Student: The target is a GreA/GreB transcription elongation factor C-terminal domain-containing protein from Flavobacterium: MNPIPTLTLNDYTILRDLIKNNTDARIAKEVNQLSSELNRAIIDKTDKPIAETIVQINSNVEVEDIKTGQKLKIKIVLPRESNVKEGKISVFAPLSVALIGFSKNDEVVWEMPAGVKNIKIVEVTN

The starting nanobody is: QVKLEESGGGSVQAGGSLRLSCAASGHISRFNYIGWFRQVPGKEREGVARISIADGSTWYADSVRDRFTISQDNAKNTVYLQMNSLKLEDTAIYYCTLETIDAATFDPAYIVWGQGTQVTVSS

Folding the sequences together gives this model.
Amino acid sequence: MNPIPTLTLNDYTILRDLIKNNTDARIAKEVNQLSSELNRAIIDKTDKPIAETIVQINSNVEVEDIKTGQKLKIKIVLPRESNVKEGKISVFAPLSVALIGFSKNDEVVWEMPAGVKNIKIVEVTN
Amino acid sequence: QVKLEESGGGSVQAGGSLRLSCAASGHISRFNYIGWFRQVPGKEREGVARISIADGSTWYADSVRDRFTISQDNAKNTVYLQMNSLKLEDTAIYYCTLETIDAATFDPAYIVWGQGTQVTVSS
Repeated sequence: MNPIPTLTLNDYTILRDLIKNNTDARIAKEVNQLSSELNRAIIDKTDKPIAETIVQINSNVEVEDIKTGQKLKIKIVLPRESNVKEGKISVFAPLSVALIGFSKNDEVVWEMPAGVKNIKIVEVTN
Repeated sequence: QVKLEESGGGSVQAGGSLRLSCAASGHISRFNYIGWFRQVPGKEREGVARISIADGSTWYADSVRDRFTISQDNAKNTVYLQMNSLKLEDTAIYYCTLETIDAATFDPAYIVWGQGTQVTVSS
């Protein structure tokens, strides 16, 4: 069972605006998945920084596929900032949607285009 | 262009050992992993062991953990698979591989395959 995501109010607002303004039908599944996660998320409305271990917009994240042990380092960015060669992936990328709002050491079960993955969040740097 | 050349396959009795070698030529730094897959007759190829090119960490399939050891010689750009306590079920064609991972989906995006080397375990 996946944990409950936590977001800052600022990130929540940005993500909701991106969802509302999206016209690209090719990513509708990811947009719907992200909207569903935002519906259940805890929103931290304080002025204080959210915990350093929570995946946010602009986080550098290391993940591990639990079944295969494969690891990957990415940075989660706004859609216009994506650059696959630099490891910067859009908040709408399937992997980004699976991670946003979760924390270091969380284990997430997520349906990716190629099937269900079990993902461990190994490291988060904000 | 990257090329992979395997060696060291052969026949061995159950309980025995073999050591496979894979020499990689060309630019491998763009890959995430170098390692080994195998194909048991009548089944799909499956991962056996791999080394992360970035940090040297290793992974093993559960079926071979504690019996197989993957290692590398960076000076020779060579990867080895030491296979101990071999079982009949280890009979397969073993392929040296290089892999990249698609960052957006966390799936293997591209795999370079060696030609394969036969390992046969008999009772």

Tutor: Every structure and outcome here comes from computational prediction, not measurement.

Student: What do p.Ala104Asp, p.Phe106Tyr and p.Asp107Asn do to the nanobody?

Tutor: This mutant is predicted to bind far worse. Originally, binder Ala104 forms a backbone hydrogen bond with target Leu95, binder Phe106 nestles among target residues including Val63, Leu72, Leu95 and Ile119, and binder Asp107 forms a salt bridge with target Lys117. The mutant cannot be placed reliably, and no single mutation can be blamed.

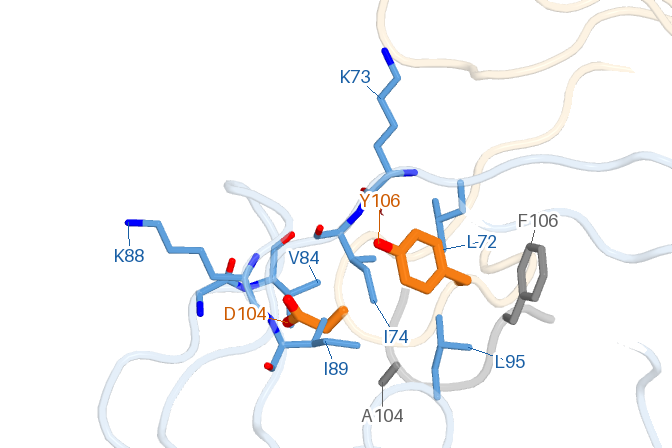
Mutations p.Phe106Tyr and p.Ala104Asp overlaid on the earlier pose near target Leu72, Val84 and Leu95, with old side chains gray, new ones orange and target residues blue. These views use one predicted model apiece and draw its polar contacts as dashes; only those that persist from model to model count as bonds in the text.

Student: What about p.Asp102Asn, p.Ala103Tyr and p.Phe106Val?

Tutor: Predicted binding is far worse, with no dependable pose. Binder Asp102 and Ala103 only graze the target, so losing the phenylalanine ring is a plausible cause, though the bulky new tyrosine could also interfere.

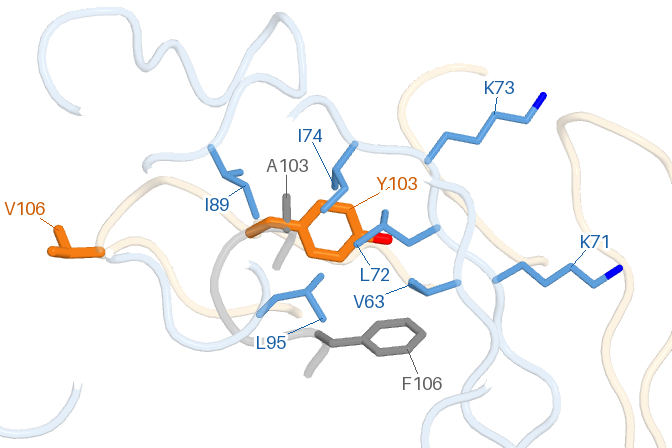
Mutations p.Phe106Val and p.Ala103Tyr overlaid on the earlier pose near target Val63, Leu72 and Ile89.

Student: And p.Ala104Gly, p.Thr105Met and p.Phe106Trp?

Tutor: This too is predicted to bind far worse, and its placement is uncertain. Binder Thr105 originally rests against target Pro113. Methionine and tryptophan may crowd the interface, while glycine may loosen the binder's CDR3 loop.

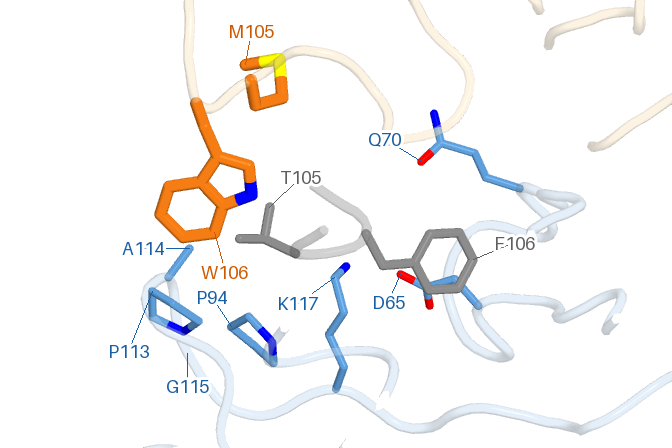
Mutations p.Phe106Trp and p.Thr105Met overlaid on the earlier pose near target Pro113 and Lys117.

Student: How do p.Ile101Leu, p.Ala103Pro and p.Tyr110Glu fare?

Tutor: The mutant is predicted to bind better and becomes the best design so far. Binder Leu101 keeps isoleucine's contact with target Leu72 and adds Gln70. Binder Pro103 settles against target Val84 and Ile89, where alanine hardly reaches the surface; proline may suit this hydrophobic patch while stiffening the loop. Binder position 110 makes no lasting contact either way, and binder Asp107 gains a hydrogen bond to the backbone of target Ala114. The three mutations share the credit.

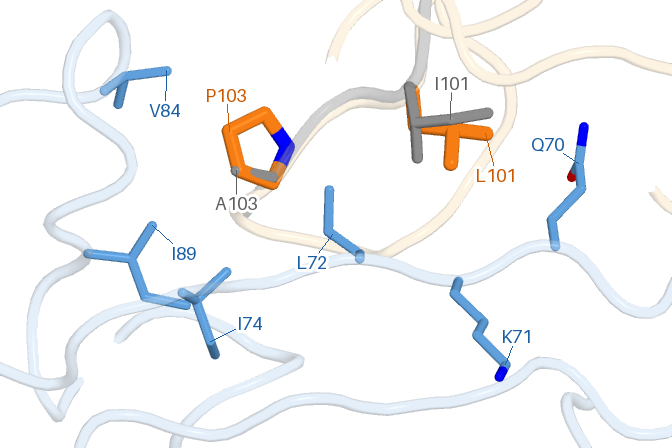
Mutations p.Ala103Pro and p.Ile101Leu with target Gln70, Leu72, Val84 and Ile89.

Student: What does p.Asp107Ser do on that background?

Tutor: It is predicted to bind about as well, and is not kept. Serine gives up the salt bridge to target Lys117 and the hydrogen bond to target Ala114, which suggests that these attractive-looking contacts add little overall.

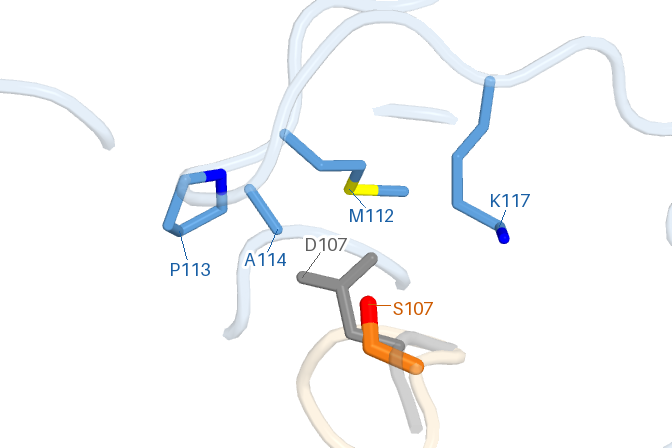
Mutation p.Asp107Ser with target Ala114 and Lys117.

Student: And p.Glu99Asp?

Tutor: Binding is predicted to be far worse. Binder Glu99 only brushes target Gln70 in this design, yet shortening it by one carbon leaves no trustworthy pose. The contacts do not explain why.

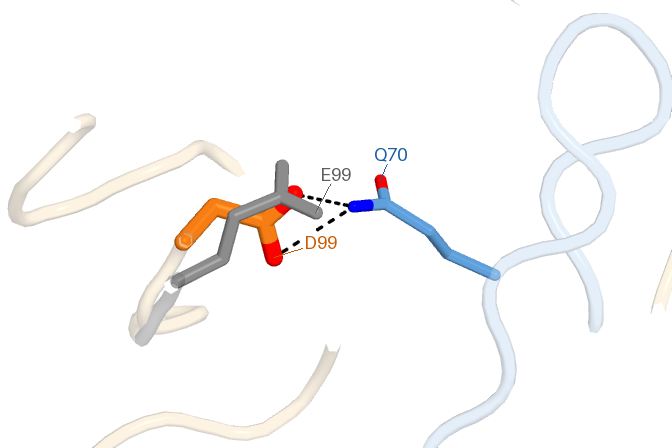
Mutation p.Glu99Asp with target Gln70.

Student: What happens with p.Ile34Met?

Tutor: Predicted binding is essentially unchanged, so isoleucine stays. Neither side chain at this CDR1 position touches the target consistently.

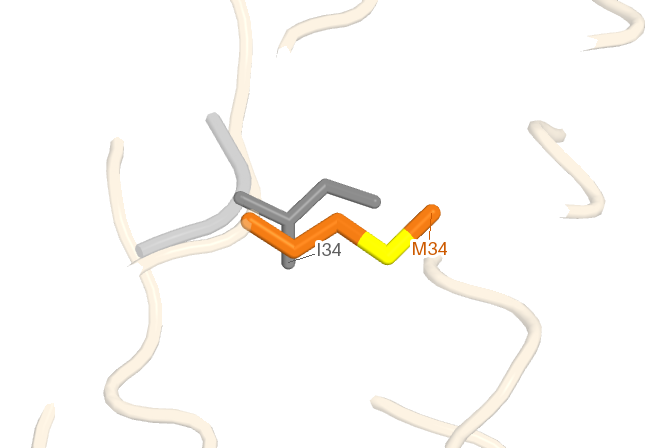
Mutation p.Ile34Met, with no target residue close enough to draw.

Student: How about p.Arg50Ser, p.Ala104Tyr and p.Phe106Leu?

Tutor: That mutant is predicted to bind far worse and cannot be positioned with confidence. Binder Arg50, in CDR2, hydrogen-bonds to the backbone of target Thr68 and lies against Gln70. Serine probably cannot reach that far, and leucine may fill the phenylalanine's site poorly, but their effects are entangled with the tyrosine's.

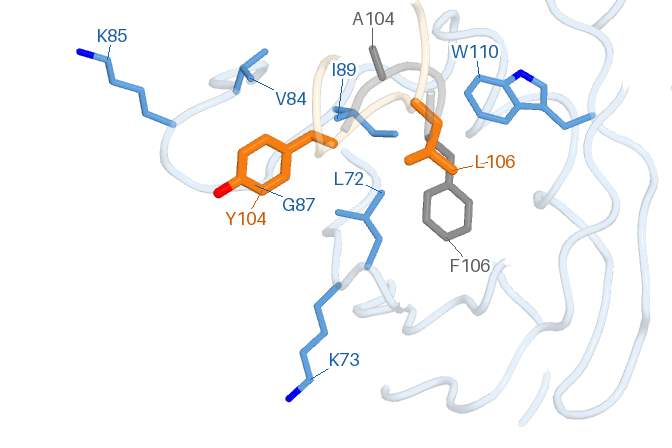
Mutations p.Phe106Leu and p.Ala104Tyr with target Leu72, Val84 and Ile89.

Student: What comes of p.Trp59Arg, p.Leu101Asp and p.Thr105Gly?

Tutor: The prediction is far worse binding, without a settled pose. Beforehand, binder Trp59 covers target Thr68 and Gly69, binder Leu101 meets target Gln70 and Leu72, and binder Thr105 touches target Pro94 and Pro113. Introducing two charges and removing a side chain plausibly spoils this packing.

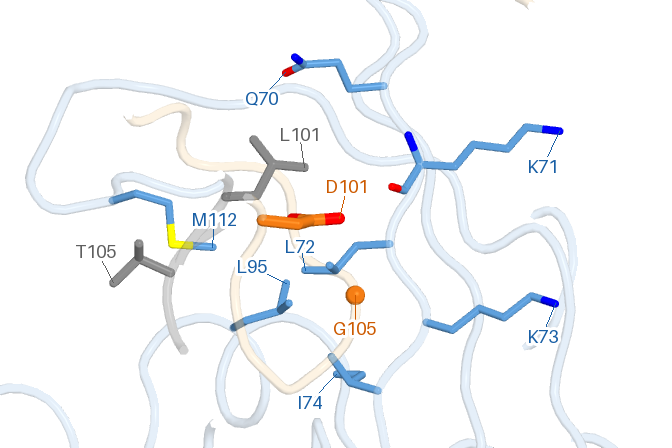
Mutations p.Thr105Gly and p.Leu101Asp overlaid on the earlier pose near target Gln70, Leu72 and Leu95.

Student: And p.Asp102Leu, p.Thr105Asn and p.Asp107Lys?

Tutor: This combination is also predicted to bind far worse, with no reliable geometry to inspect. The new lysine might repel target Lys117, and asparagine may suit the target's prolines less well than threonine does. Neither idea is tested separately.

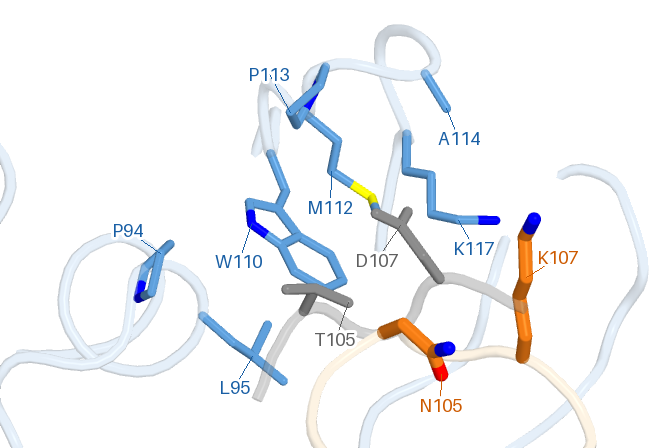
Mutations p.Thr105Asn and p.Asp107Lys with target Pro94, Pro113 and Lys117.

Student: What about p.Tyr33Ser, p.Ala54Ser and p.Asp107Ser?

Tutor: Better binding is predicted, making this the best design so far. Binder Tyr33 lies against target Gln70 and bonds to the backbone of Lys71; the smaller serine hydrogen-bonds to Gln70 instead. Target Lys71 loses contact with binder Phe106 but gains a salt bridge to binder Asp55 and a hydrogen bond to binder Ser57, while binder Trp59 reaches target Lys67.

Binder position 54 has no steady contact, and p.Asp107Ser alone is neutral. Removing the tyrosine may therefore let CDR2 settle closer, although no mutant isolates that change.

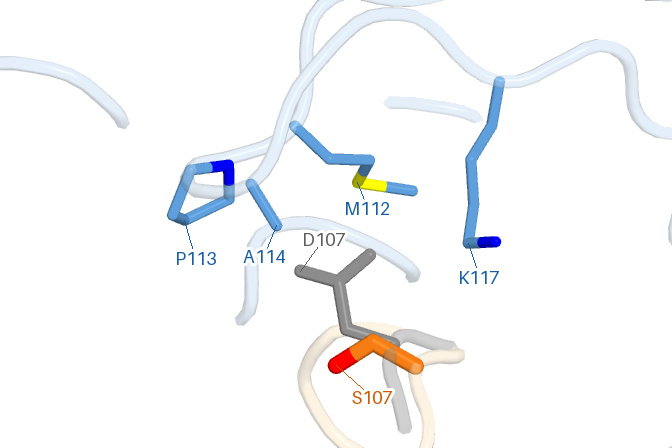
Mutation p.Asp107Ser with target Pro113, Ala114 and Lys117.

Student: What does p.Glu99Asp do in this design?

Tutor: Here it is predicted to bind better, and it joins the best design so far. Binder Asp99 keeps glutamate's hydrogen bond to target Gln70 and also presses against that residue. Binder Phe37 and Arg50 gain contacts with target Thr68 and Gly69 respectively, although the binder's Ser33 hydrogen bond and Asp55 salt bridge disappear. The same mutation thus has opposite outcomes in two backgrounds. Perhaps the shorter acid fits only once the binder's bulky Tyr33 is gone.

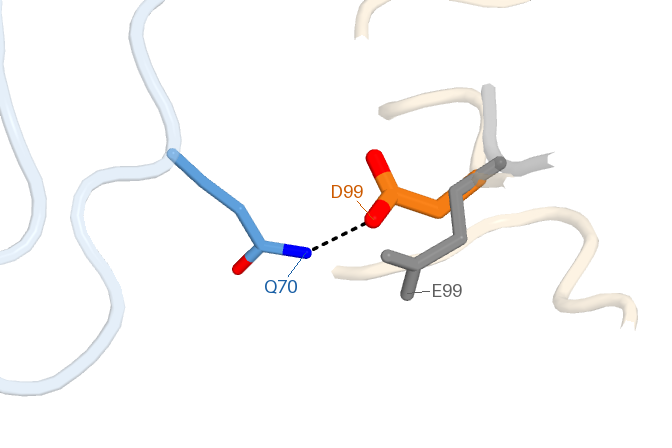
Mutation p.Glu99Asp beside target Gln70.

Student: How do p.Asp55Tyr, p.Leu101Ile and p.Phe106Tyr turn out?

Tutor: The mutant is predicted to bind far worse. Binder Tyr55 removes a like-charge pairing with target Glu62 and contacts Glu62, Lys73 and Glu123, while binder Ile101 keeps leucine's partners. Binder Tyr106 bonds to the backbone of target Asp65, but loses contact with Leu95 and the backbone hydrogen bond to Lys117. The bonds from binder Arg50 and Ala104 to the target backbone also vanish. The added hydroxyl may displace CDR3, though the other mutations could contribute.

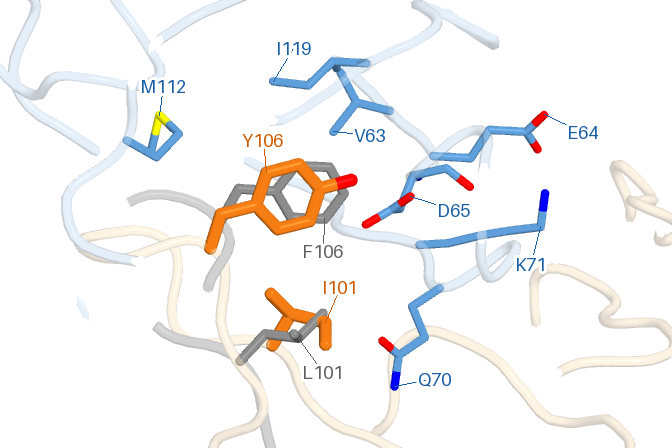
Mutations p.Phe106Tyr and p.Leu101Ile with target Val63, Asp65, Gln70 and Ile119.

Student: And p.Arg50Lys, p.Ala104Asp and p.Ser107Val?

Tutor: Far worse binding is expected, and no convincing pose emerges. Lysine may not reproduce arginine's contacts with target Thr68, Gly69 and Gln70, and aspartate would bring a charge near hydrophobic target Leu95. Binder Ser107 makes only glancing contact beforehand.

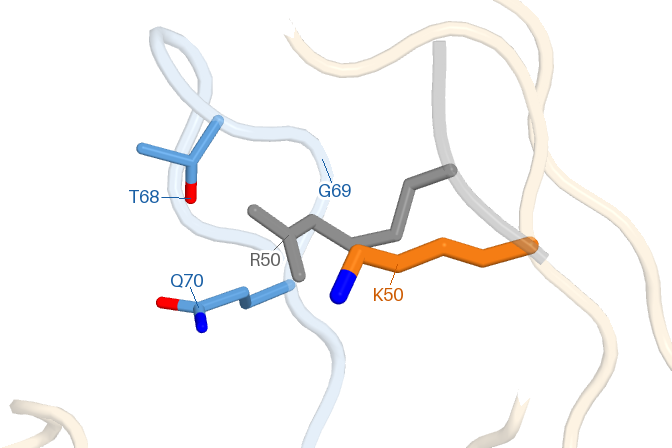
Mutation p.Arg50Lys with target Thr68, Gly69 and Gln70.

Student: What is the effect of p.Trp59Tyr?

Tutor: It is predicted to bind far worse. Tyrosine still meets target Thr68 and Gly69 but no longer reaches Lys67. Binder Phe37, Arg50 and Asp99 also lose their packing against target Thr68, Gly69 and Gln70 respectively, suggesting that tryptophan's larger ring helps seat this whole stretch.

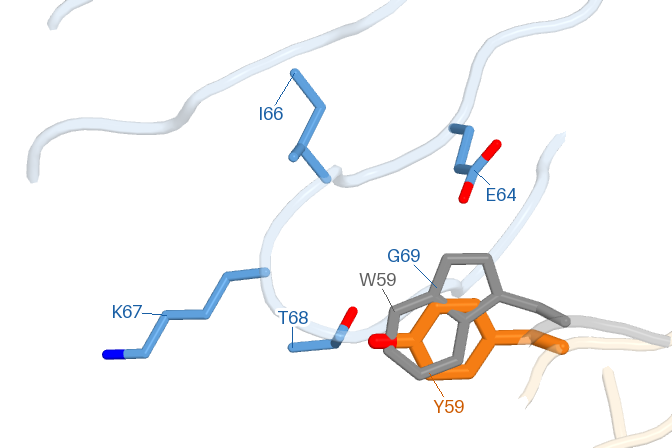
Mutation p.Trp59Tyr with target Lys67, Thr68 and Gly69.

Student: Which design is best overall?

Tutor: The one carrying p.Tyr33Ser, p.Ala54Ser, p.Glu99Asp, p.Ile101Leu, p.Ala103Pro, p.Asp107Ser and p.Tyr110Glu. It is predicted to bind far better than the start, with a confidently modelled interface: QVKLEESGGGSVQAGGSLRLSCAASGHISRFNSIGWFRQVPGKEREGVARISISDGSTWYADSVRDRFTISQDNAKNTVYLQMNSLKLEDTAIYYCTLDTLDPATFSPAEIVWGQGTQVTVSS

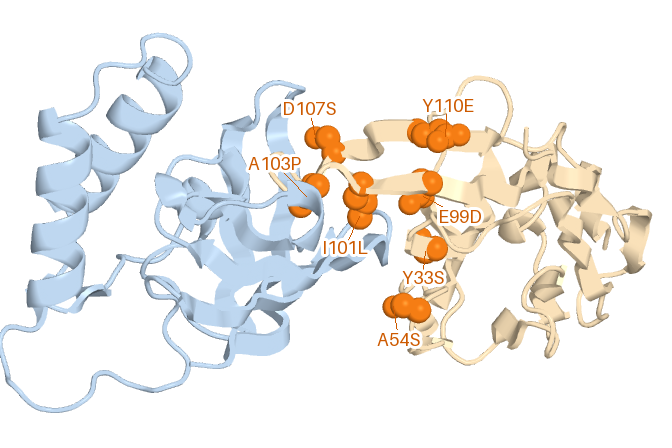
The final complex, with the target pale blue, the binder pale orange and side chains that differ from the start as orange spheres.

Student: So what does this target want from a binder?

Tutor: The predictions favor a largely hydrophobic stretch of CDR3: binder Phe106 among target Val63, Leu72, Leu95 and Ile119, with binder Leu101 and Pro103 covering target Leu72, Val84 and Ile89. Small binder Ala104 pairs backbones with target Leu95, and binder Thr105 meets target Pro113. Along target Lys67 to Gln70, they favor the binder's broad Trp59 ring and hydrogen bonds from its Arg50 and Asp99, with aspartate preferred only in the background containing Ser33. Binder position 107 needs no salt bridge.

They argue against shrinking binder Trp59 and, less directly because those mutations come in groups, against replacing binder Phe106 or Arg50, or putting charges beside the hydrophobic patch.